Designing a minibinder for an archaeal response regulator

The target is a response regulator transcription factor from Archaea, possibly a single domain of it.

Target sequence: MAKILTIDDEPGINDLLKIMLKKRGHETIQALSGEEGIEILKKEKVDLVLLDVMMFGIDGWETLRRIRENEATKDMPVIMVTVRGAEIDKEESFSKKADAHITKPIVMEQLLRTVDWVLKQAKRRSTA

Starting binder: SGLDGLKAIIKKELYEKMKESDNNEKIFHQIKKKYYKIFKKIIIKERGEELGIDEDGNSEESKKIISRHFDKAVVGVMEEVLDQLDKEKQ

Here is the predicted structure of the unmutated complex.
Amino acid sequence: MAKILTIDDEPGINDLLKIMLKKRGHETIQALSGEEGIEILKKEKVDLVLLDVMMFGIDGWETLRRIRENEATKDMPVIMVTVRGAEIDKEESFSKKADAHITKPIVMEQLLRTVDWVLKQAKRRSTA
Amino acid sequence: SGLDGLKAIIKKELYEKMKESDNNEKIFHQIKKKYYKIFKKIIIKERGEELGIDEDGNSEESKKIISRHFDKAVVGVMEEVLDQLDKEKQ
């Protein structure tokens, strides 16, 4: 069981992510902006971030950059949620800082497999 | 109530769609597009004063209230359907 921060400016998608992640026994904290998500990371223990790229305010790539620049959060496992293909190609320099990518539309089995894998990799690193 | 009747209609459609596909985000947006206007009419009539919704629901604040309640209603029914489908696999 992990505590997962979902960052998406569409509240209904955060709700949908919550019910999907609950199928693996995960808890969620929701943020509606990159700024709100960063503030939550300062105050709460979070095991993984699901980060939408296309948001008003700071976008997901800028949010990731800020997470990686902060010494307290630089090693936070982050999964980017992107639109098909073109966004990753144009942001290649930033994509190397994410732990994984999921292309929209979000499919539950892909989401759960990716989350499980990223959490497993993070656990292995923390025990080394 | 009208909201309960609408949820029952949505649940039947969600069951049929979610039984055939695990693309839940696409299904969520399809249901929202199809049923938003009906939901708006019913929620204004049945809960408008309680929730502080304008008579026509067209102010920005009223639109936000309606949208948030609709999201929660649809996702809540989707959770019920997921639970039902899981039981059918056992």

Every structure and binding outcome here is computed, and none has been measured.

1. The first candidate carries F28S. The binder's Phe28, in its second helix, rests against the target's Gly12 and Ile13. Does binding increase, decrease or stay unchanged? Prediction: It decreases sharply. The binder no longer settles into a reliable pose, probably because a small, polar serine cannot cover the surface that the ring does. The starting design stays.

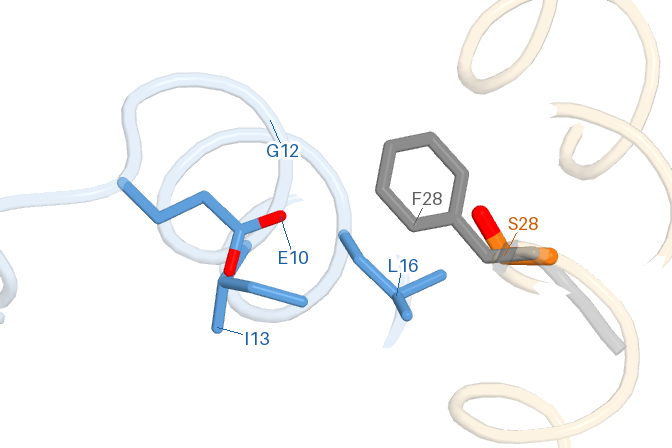
F28S near target Glu10, Gly12, Ile13 and Leu16, laid onto the earlier pose, with the old side chain gray, the new one orange and target residues blue. These views use one predicted model apiece and draw its polar contacts as dashes; only those that persist from model to model count as bonds in the text.

2. F28E+D71N replaces the same ring along with the binder's Asp71, which sits in the third helix and hydrogen-bonds to the backbone of target Gly12. Would this compromise the binder's hold? Prediction: Yes, severely. No dependable pose emerges. A charge probably suits the ring's nonpolar patch poorly, though D71N may share the blame. Both substitutions are dropped.

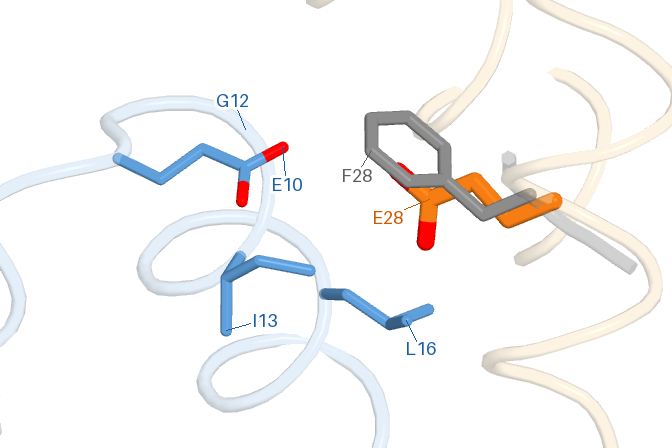
F28E laid onto the earlier pose, beside target Glu10, Gly12, Ile13 and Leu16.

3. The binder's His29 hydrogen-bonds to target Glu10, while its Glu79 touches target Ile19 and forms a salt bridge with Lys22. Would H29Y+E79A help or hurt the interaction? Prediction: Hurt. Tyr29 keeps the hydrogen bond and reaches Ile13, and Ala79 still touches Ile19 but cannot pair with Lys22. The binder also loses the hydrogen bond from Asp71 to Gly12 and the salt bridge from Asp83 to Lys23. A loosened third helix may be the cause, and the starting design remains the best so far.

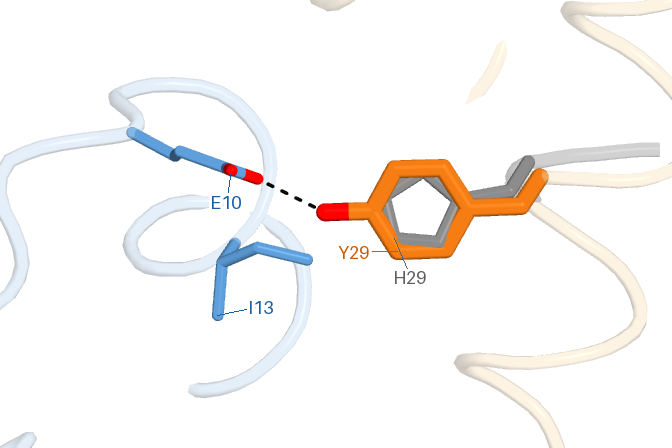
H29Y with target Glu10 and Ile13.

4. H29L+E79I+D83Y alters the binder residues that pair with the target's Glu10, Lys22 and Lys23, respectively. Does binding go up, go down or hold steady? Prediction: It goes far down. The model cannot place the binder with confidence. Trading these polar partners for greasy or aromatic side chains may leave the target's charges unsatisfied, but no single substitution can be blamed. None is kept.

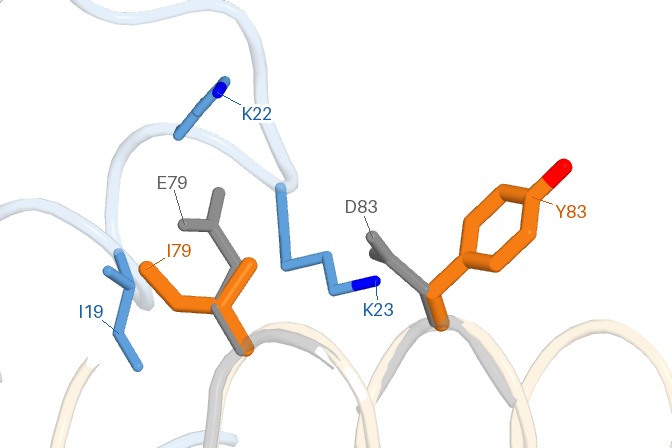
E79I+D83Y laid onto the earlier pose, near target Ile19, Lys22 and Lys23.

5. F70M+L82M changes two residues in the binder's third helix. Phe70 has no lasting contact with the target, whereas Leu82 lies against its Ile19, Lys23 and Met108. Is the hold likely to suffer? Prediction: No, it would probably tighten. Met82 touches Ile19 and Met20, and Met70 stays out of the interface. Flexible methionine may fit this hydrophobic patch, or position 70 may act through the binder's own packing; the contacts do not settle it. This becomes the best design so far.

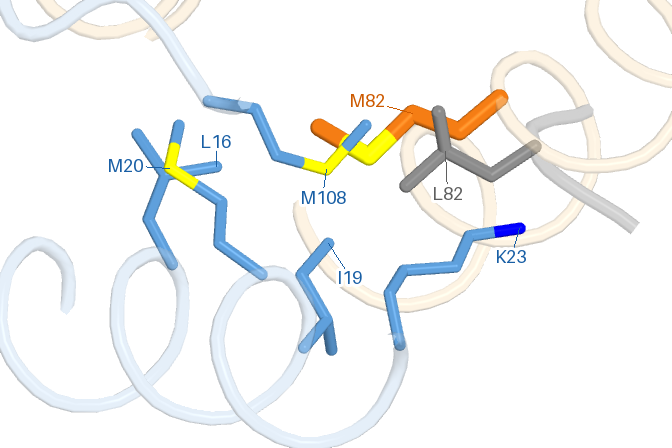
L82M among target Leu16, Ile19, Met20, Lys23 and Met108.

6. The binder's Arg68 touches target Pro11 and forms a salt bridge with Asp15, and its Met82 meets Ile19 and Met20. Would R68Y+M82Q help or hurt? Prediction: Hurt, badly. There is no trustworthy pose to inspect. Tyrosine lacks the charge to pair with Asp15, and glutamine brings a polar group to a greasy patch, so either could be responsible. Candidate 5 stays.

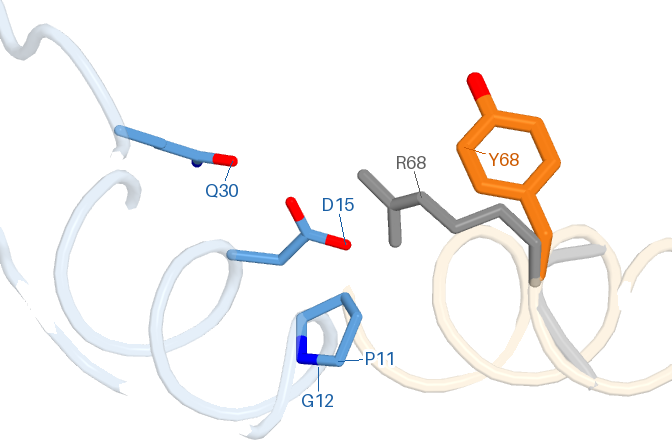
R68Y laid onto the earlier pose, with target Pro11, Gly12, Asp15 and Gln30.

7. H29R+N58D+M82L involves the binder's His29, hydrogen-bonded to target Glu10; Asn58, a loop residue with no stable target contact; and Met82, against Ile19 and Met20. Is binding increased, decreased or unchanged? Prediction: Increased. Arg29 forms a salt bridge with Glu10, despite the like charge of target Lys104 nearby. The restored Leu82 touches Ile19 and Met108, and Asp58 stays clear of the target. The binder's Asp22 also gains hydrogen bonds to the backbone of Met108 and Glu109. The new charge pair is a plausible contributor, though it is not tested alone. All three substitutions carry forward.

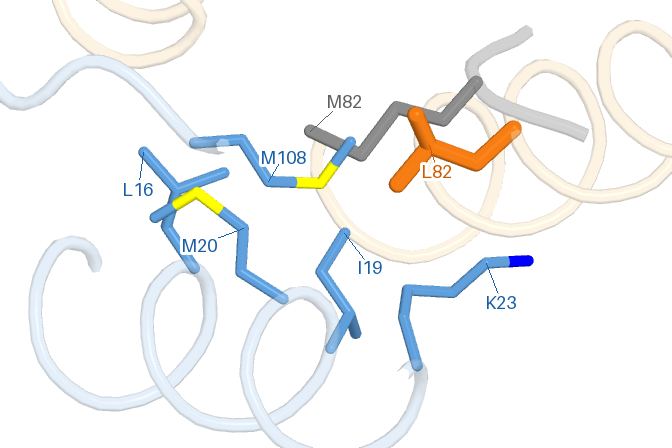
M82L among target Leu16, Ile19, Met20, Lys23 and Met108.

8. The binder's Asn23, in the loop before the second helix, lies against target Pro105 and Val107. Would N23M weaken the hold? Prediction: Unlikely; the grip should get firmer. Met23 nestles among the target's Leu16, Ile19, Met20 and Met108, and its backbone hydrogen-bonds to that of Met108. Alongside it, binder Asn24 moves from Leu16 and Met20 to Val107, and Lys26 meets Pro105. This substitution comes alone, so it earns the credit, probably because a long nonpolar side chain fills a hydrophobic pocket that asparagine does not. It is now the best design so far.

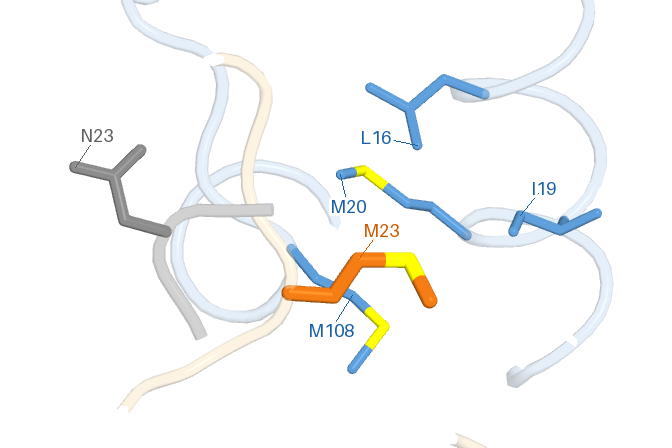
N23M with target Leu16, Ile19, Met20 and Met108, the old binder laid onto the new pose.

9. The binder's Leu82 now touches only target Met108. Would L82M help or hurt in this setting? Prediction: Neither, really. Met82 makes the same contact. With Met23 occupying the nearby pocket, either hydrophobic side chain seems adequate here. Leucine stays.

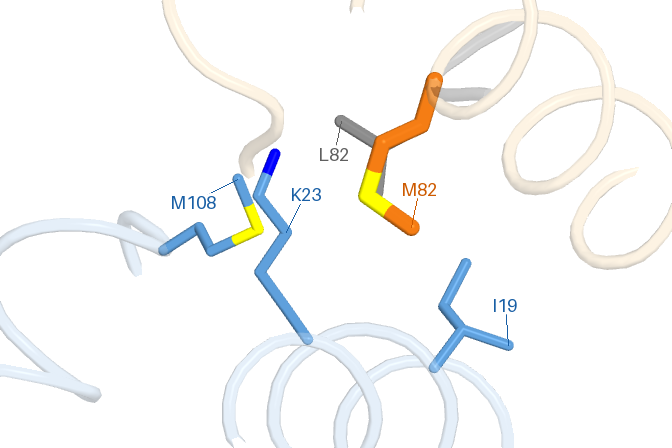
L82M near target Ile19, Lys23 and Met108.

10. The binder's Glu25 lies against target Ile13, Pro105 and Ile106, and hydrogen-bonds to the Ile106 backbone through both its side chain and its main chain. Arg29 pairs with target Glu10, and Asp71 bonds to Gly12. Does E25W+R29I+D71E raise binding, lower it or leave it alone? Prediction: It lowers it greatly. Trp25 keeps the packing and main-chain bond and reaches Lys104, but the side-chain hydrogen bond is gone. Ile29 makes no lasting target contact, while Glu71 preserves the old ones. The lost polar interactions at 25 and 29 are the likeliest explanation. Candidate 8 stays.

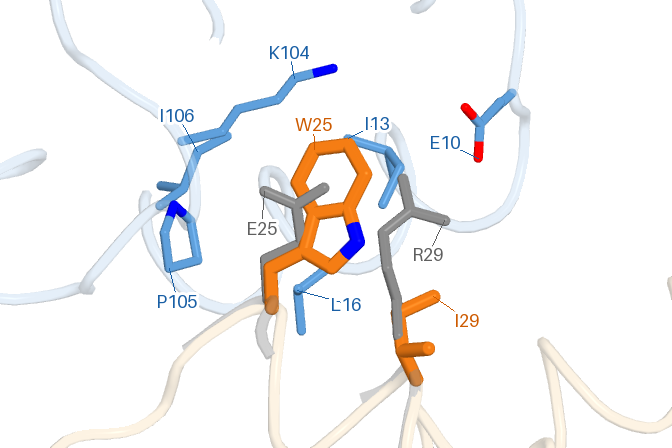
E25W+R29I with target Glu10, Ile13, Leu16, Lys104, Pro105 and Ile106.

11. The binder's Phe28 now covers target Gly12, Ile13 and Leu16. Would F28L compromise the hold? Prediction: Yes, it likely would. Leu28 reaches only Leu16, and the binder also loses the contacts of Lys26 with Pro105 and Val75 with Leu16. Considering the earlier serine result too, this position appears to need the breadth of a ring as well as nonpolar character. Phenylalanine stays.

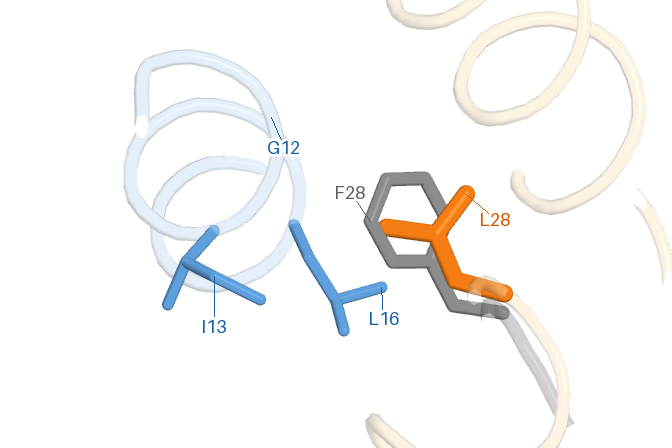
F28L against target Gly12, Ile13 and Leu16.

12. The binder's Asp22 touches target Val107 and Met108 and hydrogen-bonds to the backbone of Met108 and Glu109. Its Arg68 meets Pro11 and pairs with Asp15. Would D22W+R68E help or hurt? Prediction: Hurt. Trp22 lies along Val107, Met108 and Glu109 without the hydrogen bonds. Glu68 loses touch with the target, and binder Lys72 takes over the salt bridge to Asp15. Extra bulk and a substitute charge pair apparently do not make up for the losses, and both substitutions are dropped.

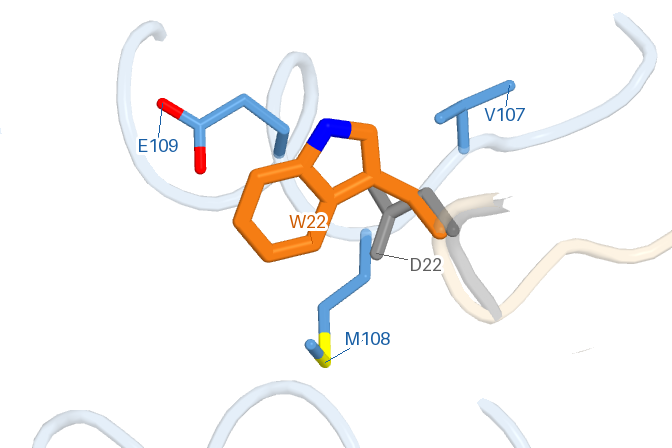
D22W beside target Val107, Met108 and Glu109.

13. E79S shortens the binder's Glu79, which touches target Ile19 and pairs with Lys22. Does binding rise, fall or stay the same? Prediction: It stays about the same. Ser79 keeps the Ile19 contact and gives up the salt bridge, which therefore seems dispensable in this design. That hints that losing it may not explain candidate 3's decline, although the background differs. Glutamate is retained.

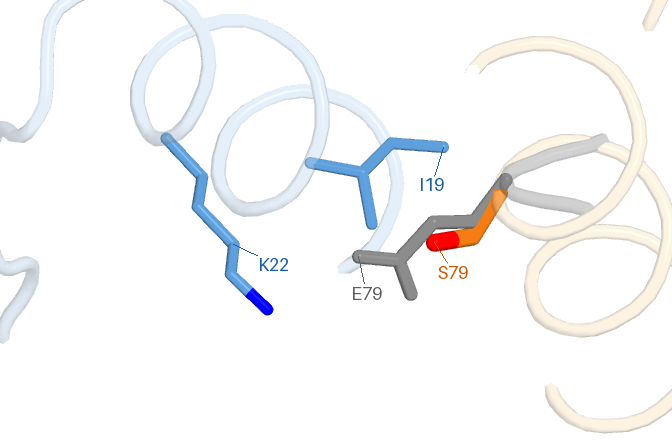
E79S with target Ile19 and Lys22.

14. M23N+F28L+R29Y changes the binder's Met23 in the pocket around target Met20, Phe28 over Gly12, Ile13 and Leu16, and Arg29 opposite Glu10. Would the hold be compromised? Prediction: Yes, heavily. Asn23 touches only Pro105, Leu28 misses Ile13, and Tyr29 has no consistent partner. Binder Asp22 also loses its hydrogen bonds to the target backbone. Regained contacts from Leu82 to Ile19 and Asp83 to Lys23 evidently do not compensate. The result fits the single substitutions at 23 and 28, and candidate 8 stays.

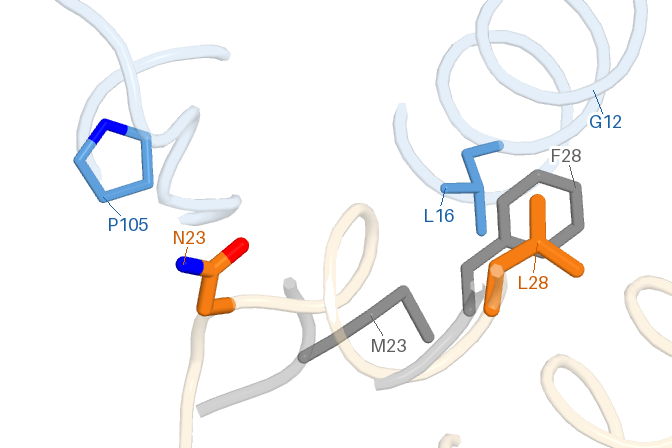
M23N+F28L with target Gly12, Leu16 and Pro105, the old binder laid onto the new pose.

15. The binder's Asn24 touches target Val107, its Arg29 pairs with Glu10, and its Met78 rests on Leu16. Would N24D+R29Q+M78L help or hurt? Prediction: Hurt. Asp24 keeps its contact, but Gln29 only grazes Glu10 and Ile13, and Leu78 just brushes Leu16 and Ile19. Binder Asp22 also loses its hydrogen bond to Met108. The missing salt bridge and looser packing could both contribute. None of these is kept.

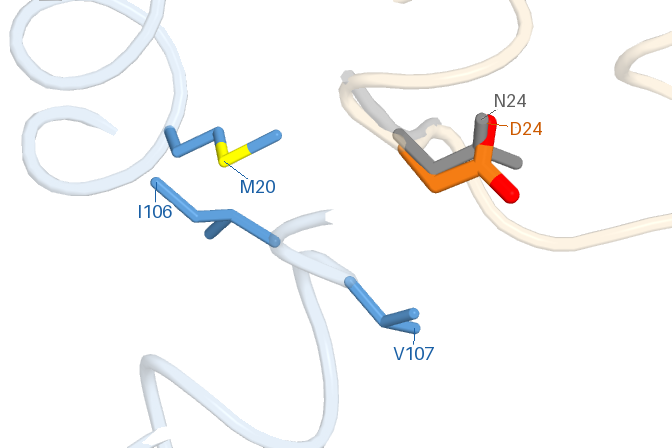
N24D near target Met20, Ile106 and Val107.

16. E25R+R68S replaces the binder's Glu25, hydrogen-bonded to the backbone of target Ile106, and Arg68, paired with Asp15. Is binding increased, decreased or unchanged? Prediction: Greatly decreased. No convincing pose is found. Arginine cannot accept a hydrogen bond as glutamate does and may be repelled by target Lys104, while serine cannot replace the salt bridge. Their separate effects are unknown, and both are dropped.

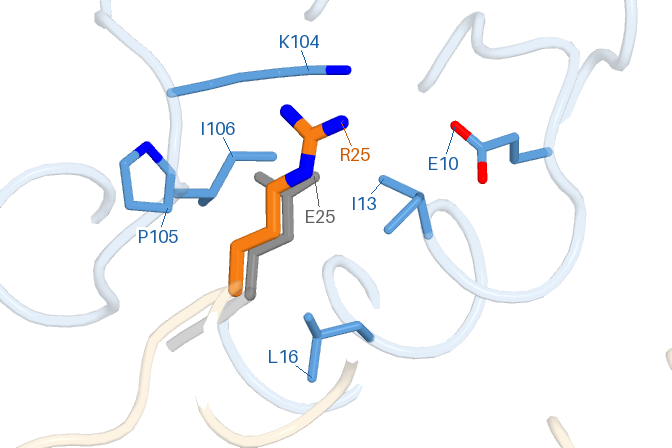
E25R laid onto the earlier pose, with target Glu10, Ile13, Leu16, Lys104, Pro105 and Ile106.

The best design overall is candidate 8, which differs from the start by N23M+H29R+N58D+F70M. It is predicted to bind far better than the starting design, with a confidently modelled interface.

Final binder: SGLDGLKAIIKKELYEKMKESDMNEKIFRQIKKKYYKIFKKIIIKERGEELGIDEDGDSEESKKIISRHMDKAVVGVMEEVLDQLDKEKQ

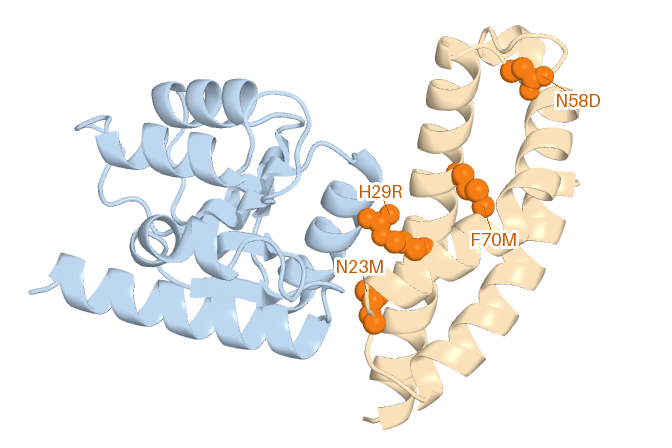
The final complex, with the target pale blue, the binder pale orange and side chains that differ from the start as orange spheres.

What does this target want from a binder? The clearest predictions favor a long hydrophobic side chain such as methionine at binder position 23, reaching the target's Leu16, Ile19, Met20 and Met108, and phenylalanine at 28, covering Gly12, Ile13 and Leu16. Val75, Met78 and leucine or methionine at 82 complete the binder's nonpolar face.

Around that core, the predictions favor acidic residues at binder positions 22 and 25 that hydrogen-bond to the target backbone at Ile106, Met108 and Glu109, with Asp71 bonding to Gly12. They also favor arginines at 29 and 68, opposite target Glu10 and Asp15. These preferences are less certain because they come from combined substitutions. The salt bridge from binder position 79 appears optional.

The predictions argue against shrinking Phe28 or making it polar, returning position 23 to asparagine, trading the backbone-binding acids for bulky side chains, and removing the positive charges that face the target's Glu10 and Asp15.